# Design review: a minibinder against a PLAT domain-containing protein

The target was a PLAT domain-containing protein from Euteleostomi.

Target sequence: MGHYADQFKDRATFGFTKLYLNTADARVFARWRYKVSITLSGKSSVRGYINVALYGTGGNTKQYQIFQGKLQPPKSYTEIIDVEIDVGSVNKVKFLWNNNIINPTLPRLGAAKITVQDGKDGNVYNFCGSETVREDVLQTLMPC

Starting binder sequence: MTRAEREDRYLDEHEEEFRRLFNRERRRFMAANPGLSNDDPALNRGFRRIFRRVQRRILRPVDQ

Modelled complex:
């Protein structure tokens, strides 16, 4: 029970609100909130998931899932993530899409645009991509 | 209608359950593997394994 109670406060609103659970043996709790929007690119729909990791002047995050389900370019997907560090000024994003279907059509997807809004100060960072790739190929998007 | 088309329809009809199960397993996996970097293939293999397992579980009625 204690392990799963750590993310319940103020999840419906965007902003800098954190709940710390103080314990020496503890779960690491995310303290920094980012709103991430991904606009997909590609020619076909694929069931799977899309993840991002944020990179900035303060370091980088682990991969966080933005969406799982039917990936339907050119649709946009948005998620608020609570991450483990203050990334600072976001200057790079890594993007991954994946599926688990053995598909002889060898589908290719990418991210045309990724937008990151820092919940601490409201700053918005934009990243652009021009390629589609096979599943499980980590892509780097740079500022645009 | 092909089997793939039937499965895809069924997954669409059960998207919320799929999402709930996948996220639960993903959170457990991440908690158990805090040291995996974003570039580590083991991270992506873990996510793919979870996806496949959840999909098979959801599709079990269709396989009958």
């Amino acid at each position: 029970m204690g392990h799963y109670a750590d993310q319940f406060k103020d999840r419906a609103t965007f902003g800098f609100t954190k709940l710390y659970l103080n314990t020496a043996d503890a779960r690491v709790f995310a303290r920094w909130r980012y709103k991430v929007s991904i606009t997909l690119s590609g020619k076909s729909s694929v069931r799977g998931y899309i993840n991002v990791a944020l990179y900035g002047t303060g370091g980088n995050t682990k991969q966080y899932q933005i969406f799982q389900g039917k990936l339907q370019p050119p649709k946009s997907y948005t998620e608020i993530i609570d991450v483990e560090i203050d990334v600072g000024s976001v200057n790079k994003v890594k993007f991954l899409w994946n599926n688990n279907i053995i598909n002889p059509t060898l589908p290719r997807l990418g991210a045309a645009k990724i937008t990151v809004q820092d919940g601490k100060d409201g700053n918005v960072y934009n990243f652009c991509g021009s390629e589609t790739v096979r599943e499980d190929v980590l892509q780097t998007l740079m500022p645009c | 209608m092909t089997r793939a088309e039937r499965e895809d329809r069924y997954l669409d009809e059960h998207e919320e359950e799929f999402r709930r199960l996948f996220n639960r397993e993903r959170r457990r996996f991440m908690a158990a593997n805090p040291g995996l970097s974003n570039d580590d293939p083991a991270l992506n293999r873990g996510f793919r394994r979870i996806f496949r397992r959840v999909q098979r579980r959801i599709l079990r009625p269709v396989d009958q």

All structures and outcomes here were computed from predictions of the binding interface rather than measured.

## Trial 1: D12Y

Following D12Y, the binder was predicted to bind less tightly than the starting design. Asp12, on the binder's first helix, had formed salt bridges with target Arg47 and Lys70. The variant had no reliable placement, but a bulky, neutral ring plausibly suited this basic patch poorly.

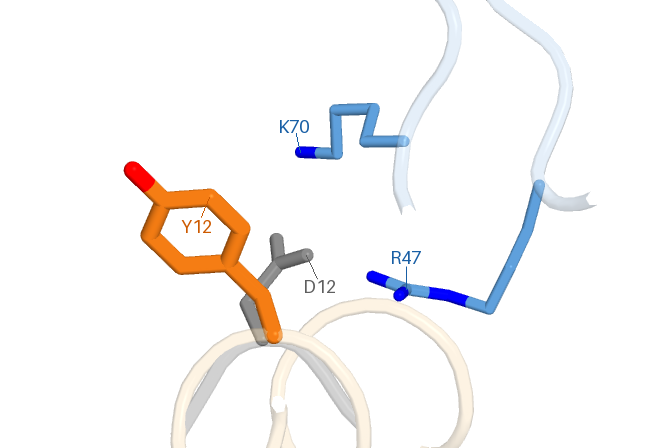
D12Y overlaid on the earlier pose, with the old side chain gray, the new one orange, and target Arg47 and Lys70 blue. Only one of the repeated predictions is pictured each time, with dashes for its possible hydrogen bonds; a bond that most other predictions lack is treated as absent in the text.

## Trial 2: R19S

For the R19S variant, binding was expected to be weaker than that of the current lead, still the starting design. First-helix Arg19 had rested against target Gln68. The serine variant could not be positioned with confidence, suggesting that the longer side chain helped in this particular sequence.

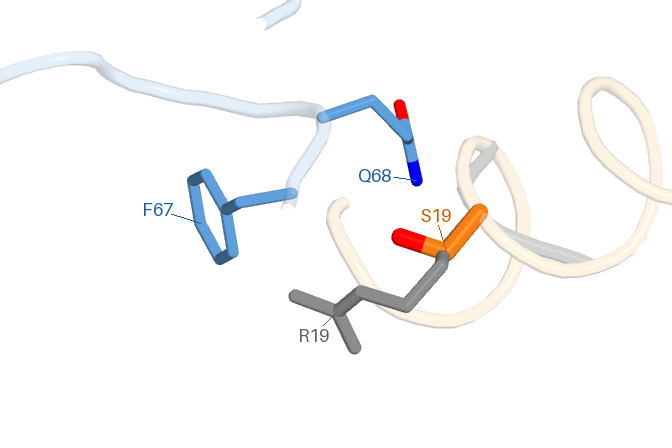
R19S overlaid on the earlier pose, with target Phe67 and Gln68.

## Trial 3: R26A, N38P and N44Q

The prediction was that R26A, N38P and N44Q together weakened binding. Binder Arg26 had lacked a steady contact, but loop residue Asn38 had hydrogen-bonded to target Tyr55 and the backbone of Thr61 and Gln63. Second-helix Asn44 had also bonded to Gln63. No dependable pose emerged. Proline cannot donate hydrogen bonds, making N38P a plausible, unisolated cause.

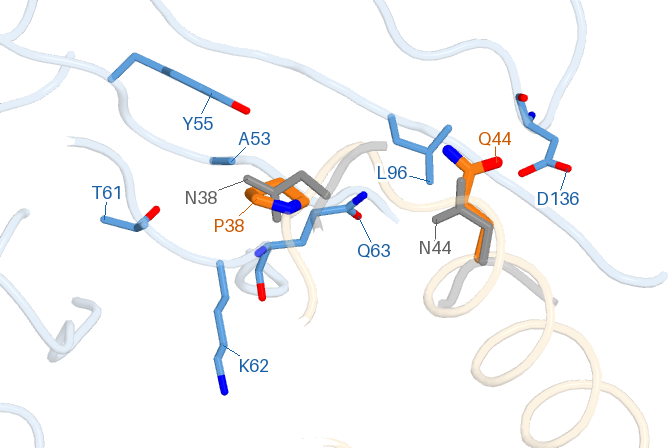
N38P and N44Q overlaid on the earlier pose, with target Tyr55, Thr61, Gln63 and Leu96.

## Trial 4: R26A and F51N

R26A with F51N was expected to leave binding about as it was. Second-helix Phe51 had packed against target Arg47, Gly48, Tyr49 and Asn100, whereas asparagine only grazed Asn100. Binder position 26 remained without a steady partner, and Asp8 and Asp12 lost their salt bridges to target Lys70. The contacts did not explain why these losses were tolerated.

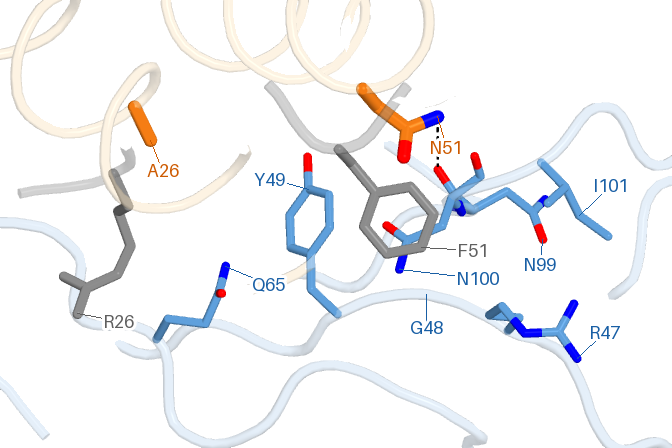
F51N and R26A, with target Arg47, Tyr49, Gln65 and Asn100.

## Trial 5: L11Q, D12W and P34W

L11Q, D12W and P34W made a looser predicted binder than the current lead. Binder Leu11 had lain against target Arg47, beside Asp12's salt bridges, while loop residue Pro34 had only brushed target Lys62. The new pose was uncertain. An aromatic residue at position 12 was again suspect, though either companion edit could have contributed.

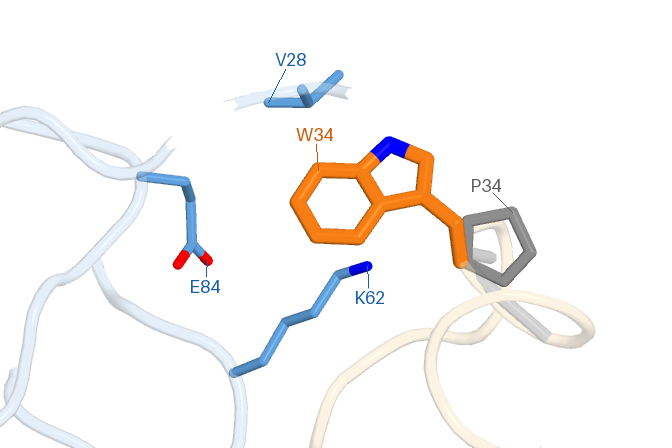
P34W overlaid on the earlier pose, with target Val28, Lys62 and Glu84.

## Trial 6: N38T, D39Y and F51E

Following N38T, D39Y and F51E, the binder was predicted to hold the target less tightly. The edits replaced the hydrogen-bonding Asn38, the charge that had paired loop residue Asp39 with target Lys94, and the ring of Phe51. No trustworthy pose resulted. Since losing that ring had been tolerated before, the loop edits seemed likelier causes, although Glu51 also introduced a charge.

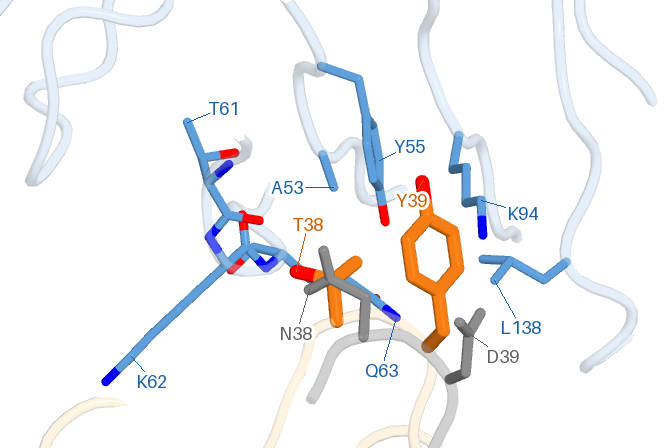
N38T and D39Y overlaid on the earlier pose, with target Tyr55, Gln63 and Lys94.

## Trial 7: E15S, L36I and N38P

For the E15S, L36I and N38P variant, expected binding was weaker than the current lead's. Binder Glu15 had scarcely reached target Phe67, and binder Leu36 had made no lasting contact. The variant's placement was unresolved, and suspicion again fell on losing Asn38, the most engaged of the replaced residues.

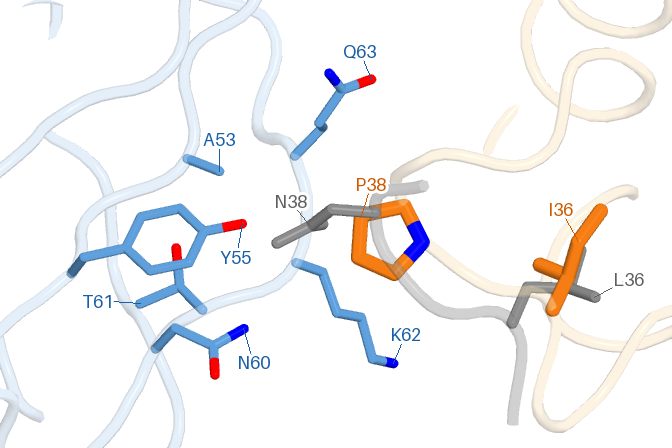
N38P and L36I, with target Tyr55, Thr61, Lys62 and Gln63.

## Trial 8: L11Y, F18L and R19A

The modelling suggested that L11Y, F18L and R19A weakened binding. Along the first helix, Leu11 had contacted target Arg47, while Phe18 and Arg19 had leaned on target Gln68. Reshaping this face may have spoiled its fit, but without a reliable pose the cause stayed open.

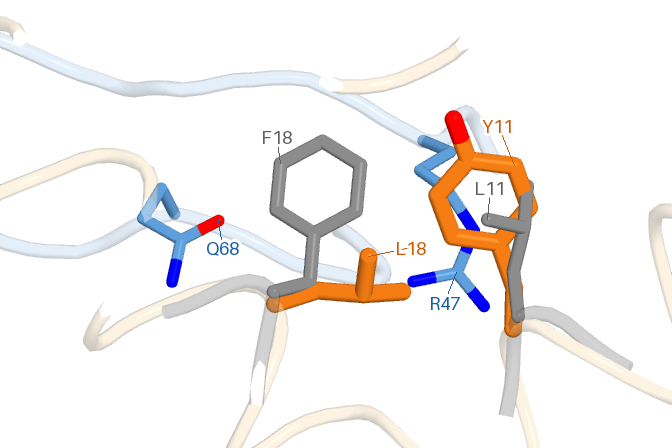
L11Y and F18L overlaid on the earlier pose, with target Arg47 and Gln68.

## Trial 9: M30Q

M30Q was expected to improve binding, and the variant became the current lead. On the first helix, Gln30 packed against target Lys62 as methionine had, and binder Arg26 gained a hydrogen bond to the backbone of target Gln63. An amide of similar length probably suited this polar loop better than a hydrophobic side chain.

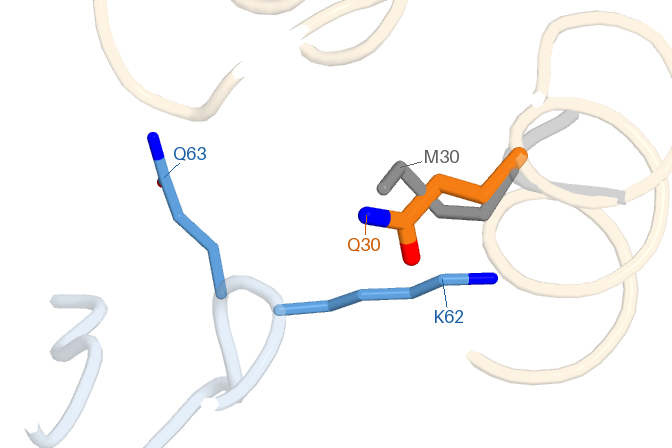
M30Q, with the old binder overlaid on the new pose, beside target Lys62 and Gln63.

## Trial 10: L11Q, F18Q and N38L

L11Q, F18Q and N38L made a far looser predicted binder than the current lead. Glutamines replaced the hydrophobic residues facing target Arg47 and Gln68, and no convincing pose remained. Leucine resembles asparagine in size, but its side chain cannot hydrogen-bond to target Tyr55 or the nearby backbone, which may explain part of the drop.

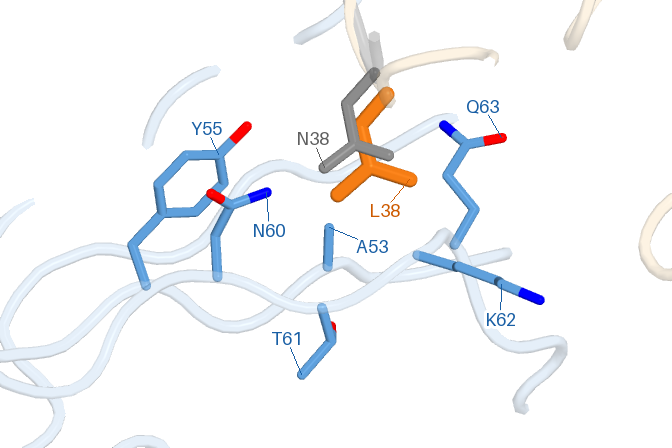
N38L, with target Tyr55, Thr61, Lys62 and Gln63.

## Trial 11: E15N, D39E and F51Y

Following E15N, D39E and F51Y, the binder was predicted to bind more tightly, and all three edits joined M30Q in the current lead. First-helix position 15 exchanged packing on target Phe67 for packing on Gln68 and a hydrogen bond to its backbone. Binder Glu39 kept the salt bridge to target Lys94 and, presumably through its extra reach, also bonded to Tyr55 and touched Leu138. Binder Tyr51 kept phenylalanine's contacts. The new interactions pointed to positions 15 and 39, though neither was tested alone.

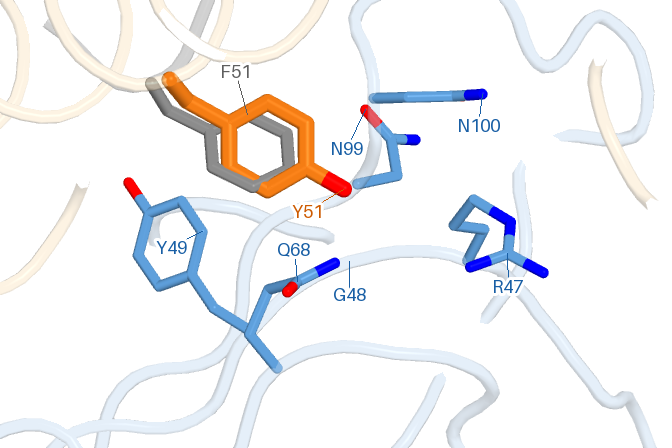
F51Y, with target Gly48, Tyr49, Gln68 and Asn100.

## Trial 12: F18I, R19S and R48K

For the F18I, R19S and R48K variant, binding was expected to be far stronger than the current lead's, and all three edits were carried forward. Binder Ile18 still packed on target Gln68. Ser19 gave up arginine's packing and its salt bridge to target Glu79 but hydrogen-bonded to Gln68, as binder Tyr51 and the Asn15 backbone now did too. On the second helix, Lys48 kept the salt bridge to target Glu135 without arginine's bonds to Asn98 and Asn99.

Smaller side chains may have let polar groups close around Gln68. Because R19S alone had hurt the starting design, its effect apparently depended on the surrounding sequence.

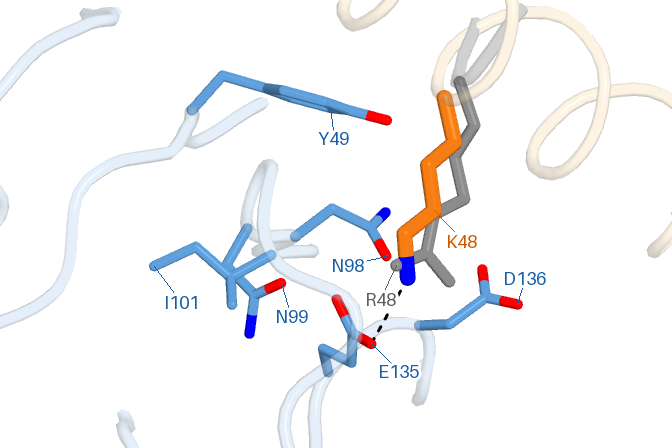
R48K, with target Asn98, Asn99 and Glu135.

## Trial 13: N23Q and R26Q

The prediction was that N23Q and R26Q strengthened binding, and both entered the current lead. First-helix Gln26 traded arginine's bond to the target Gln63 backbone for hydrogen bonds to strand residues Asn51 and Gln65. The binder backbone at Gln23, previously a marginal contact, and at Ser19 also bonded to Gln65. Binder Arg27 settled against target Tyr64, while binder Phe22 left Gln65. The pair seemed to replace packing around that amide with better-matched polar contacts.

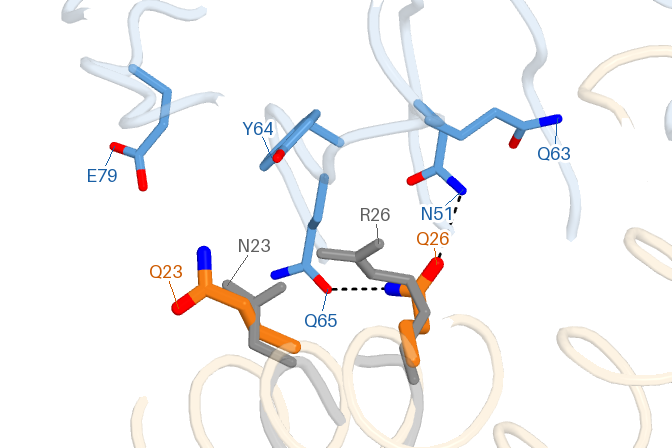
R26Q and N23Q, with target Asn51, Gln63, Tyr64 and Gln65.

## Trial 14: Q26R, R27K and Q55F

Q26R, R27K and Q55F were expected to weaken binding. Binder Arg26 returned to the target Gln63 backbone, and Lys27 lost contact with target Tyr64. Second-helix position 55 swapped a hydrogen bond to target Asn100 for packing on Arg47 and Asn100. The binder's backbone bonds to target Gln65 disappeared, as did Ser19's bond to the target Gln68 backbone. The added packing apparently failed to compensate.

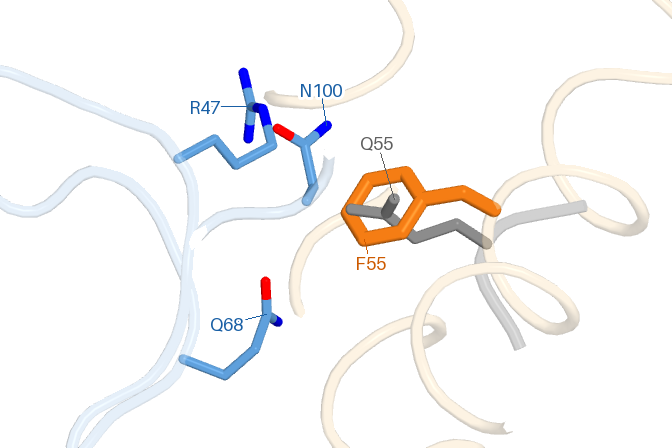
Q55F, with target Arg47, Gln68 and Asn100.

## Trial 15: D12Q, I18S and K48V

D12Q, I18S and K48V left predicted binding about level with the current lead's and were not kept. Binder Gln12 replaced its predecessor's salt bridges with a hydrogen bond to target Arg47. Binder Ser18 bonded to target Gln68, while Ser19's side-chain bonding shifted to Gln65. Val48 made only glancing contacts where Lys48, in the current lead, had engaged target Asn98 and Glu135. The new hydrogen bonds may have offset these losses.

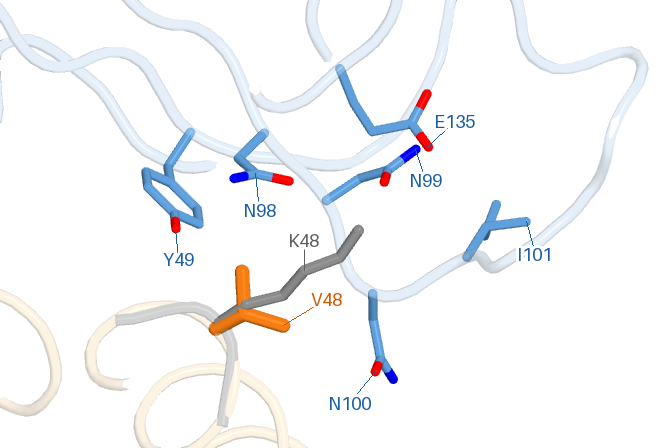
K48V, with target Tyr49, Asn98, Asn99 and Glu135.

## Trial 16: F47W

Following F47W, the binder was predicted to bind less tightly than the current lead. Second-helix Phe47 had rested on target Gln63; tryptophan also reached Tyr49, Asn51 and Gln65, and binder Asn44 gained a bond to target Asp136. However, binder Ser19 and Gln23 lost the same hydrogen bonds as in trial 14. The larger ring probably crowded the polar network around Gln65.

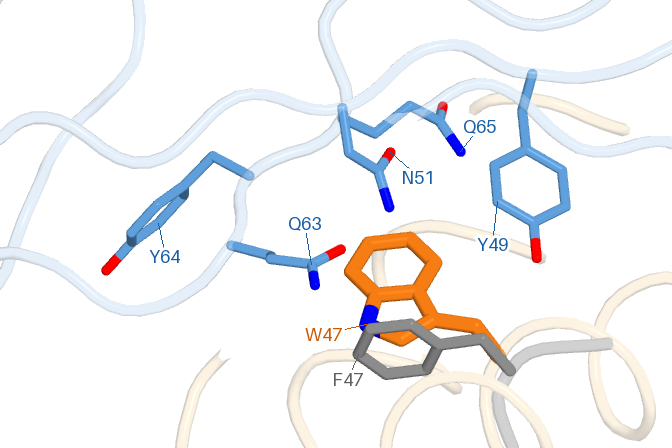
F47W, with target Tyr49, Asn51, Gln63 and Gln65.

## The final design

The best design came from trial 13 and carried E15N, F18I, R19S, N23Q, R26Q, M30Q, D39E, R48K and F51Y. It was predicted to bind far better than the start, with a confidently modelled interface.

Final binder sequence: MTRAEREDRYLDEHNEEISRLFQREQRRFQAANPGLSNEDPALNRGFKRIYRRVQRRILRPVDQ

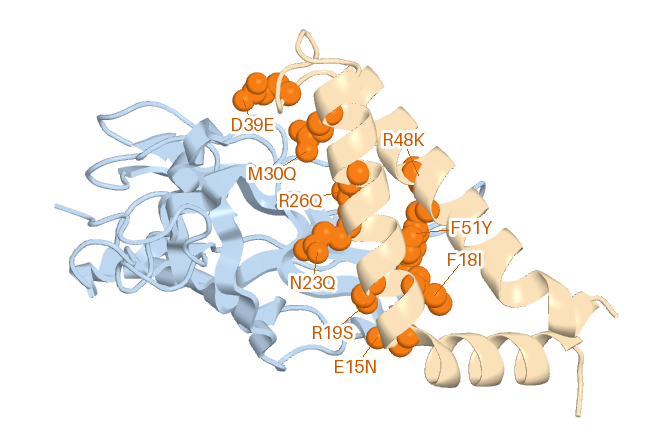
The final complex, with the target pale blue, the binder pale orange and the changed side chains as orange spheres.

## What this target wants from a binder

The predictions favored a first helix that met the target's strands with neutral hydrogen-bonding groups: Asn15 and Ser19 at target Gln68, and Gln26 and the backbone of positions 19 and 23 at target Gln65. These residues arrived in groups. Only Gln30, beside target Lys62, was isolated as an improvement.

In the binder's loop, the predictions favored Asn38 against target Tyr55 and the Thr61 and Gln63 backbone, with a long acidic residue at 39 for target Lys94. Every variant replacing Asn38 fared worse, though each carried other edits. On the second helix, phenylalanine was preferred to tryptophan at 47. Binder Asp12, Ile18, Lys48 and Tyr51 supplied further charge pairs and packing, but their positions tolerated some substitution in combination.

The computed results argued against large aromatics at binder position 12, replacing Asn38, and enlarging Phe47. Added packing did not pay when the binder lost its backbone hydrogen bonds to target Gln65.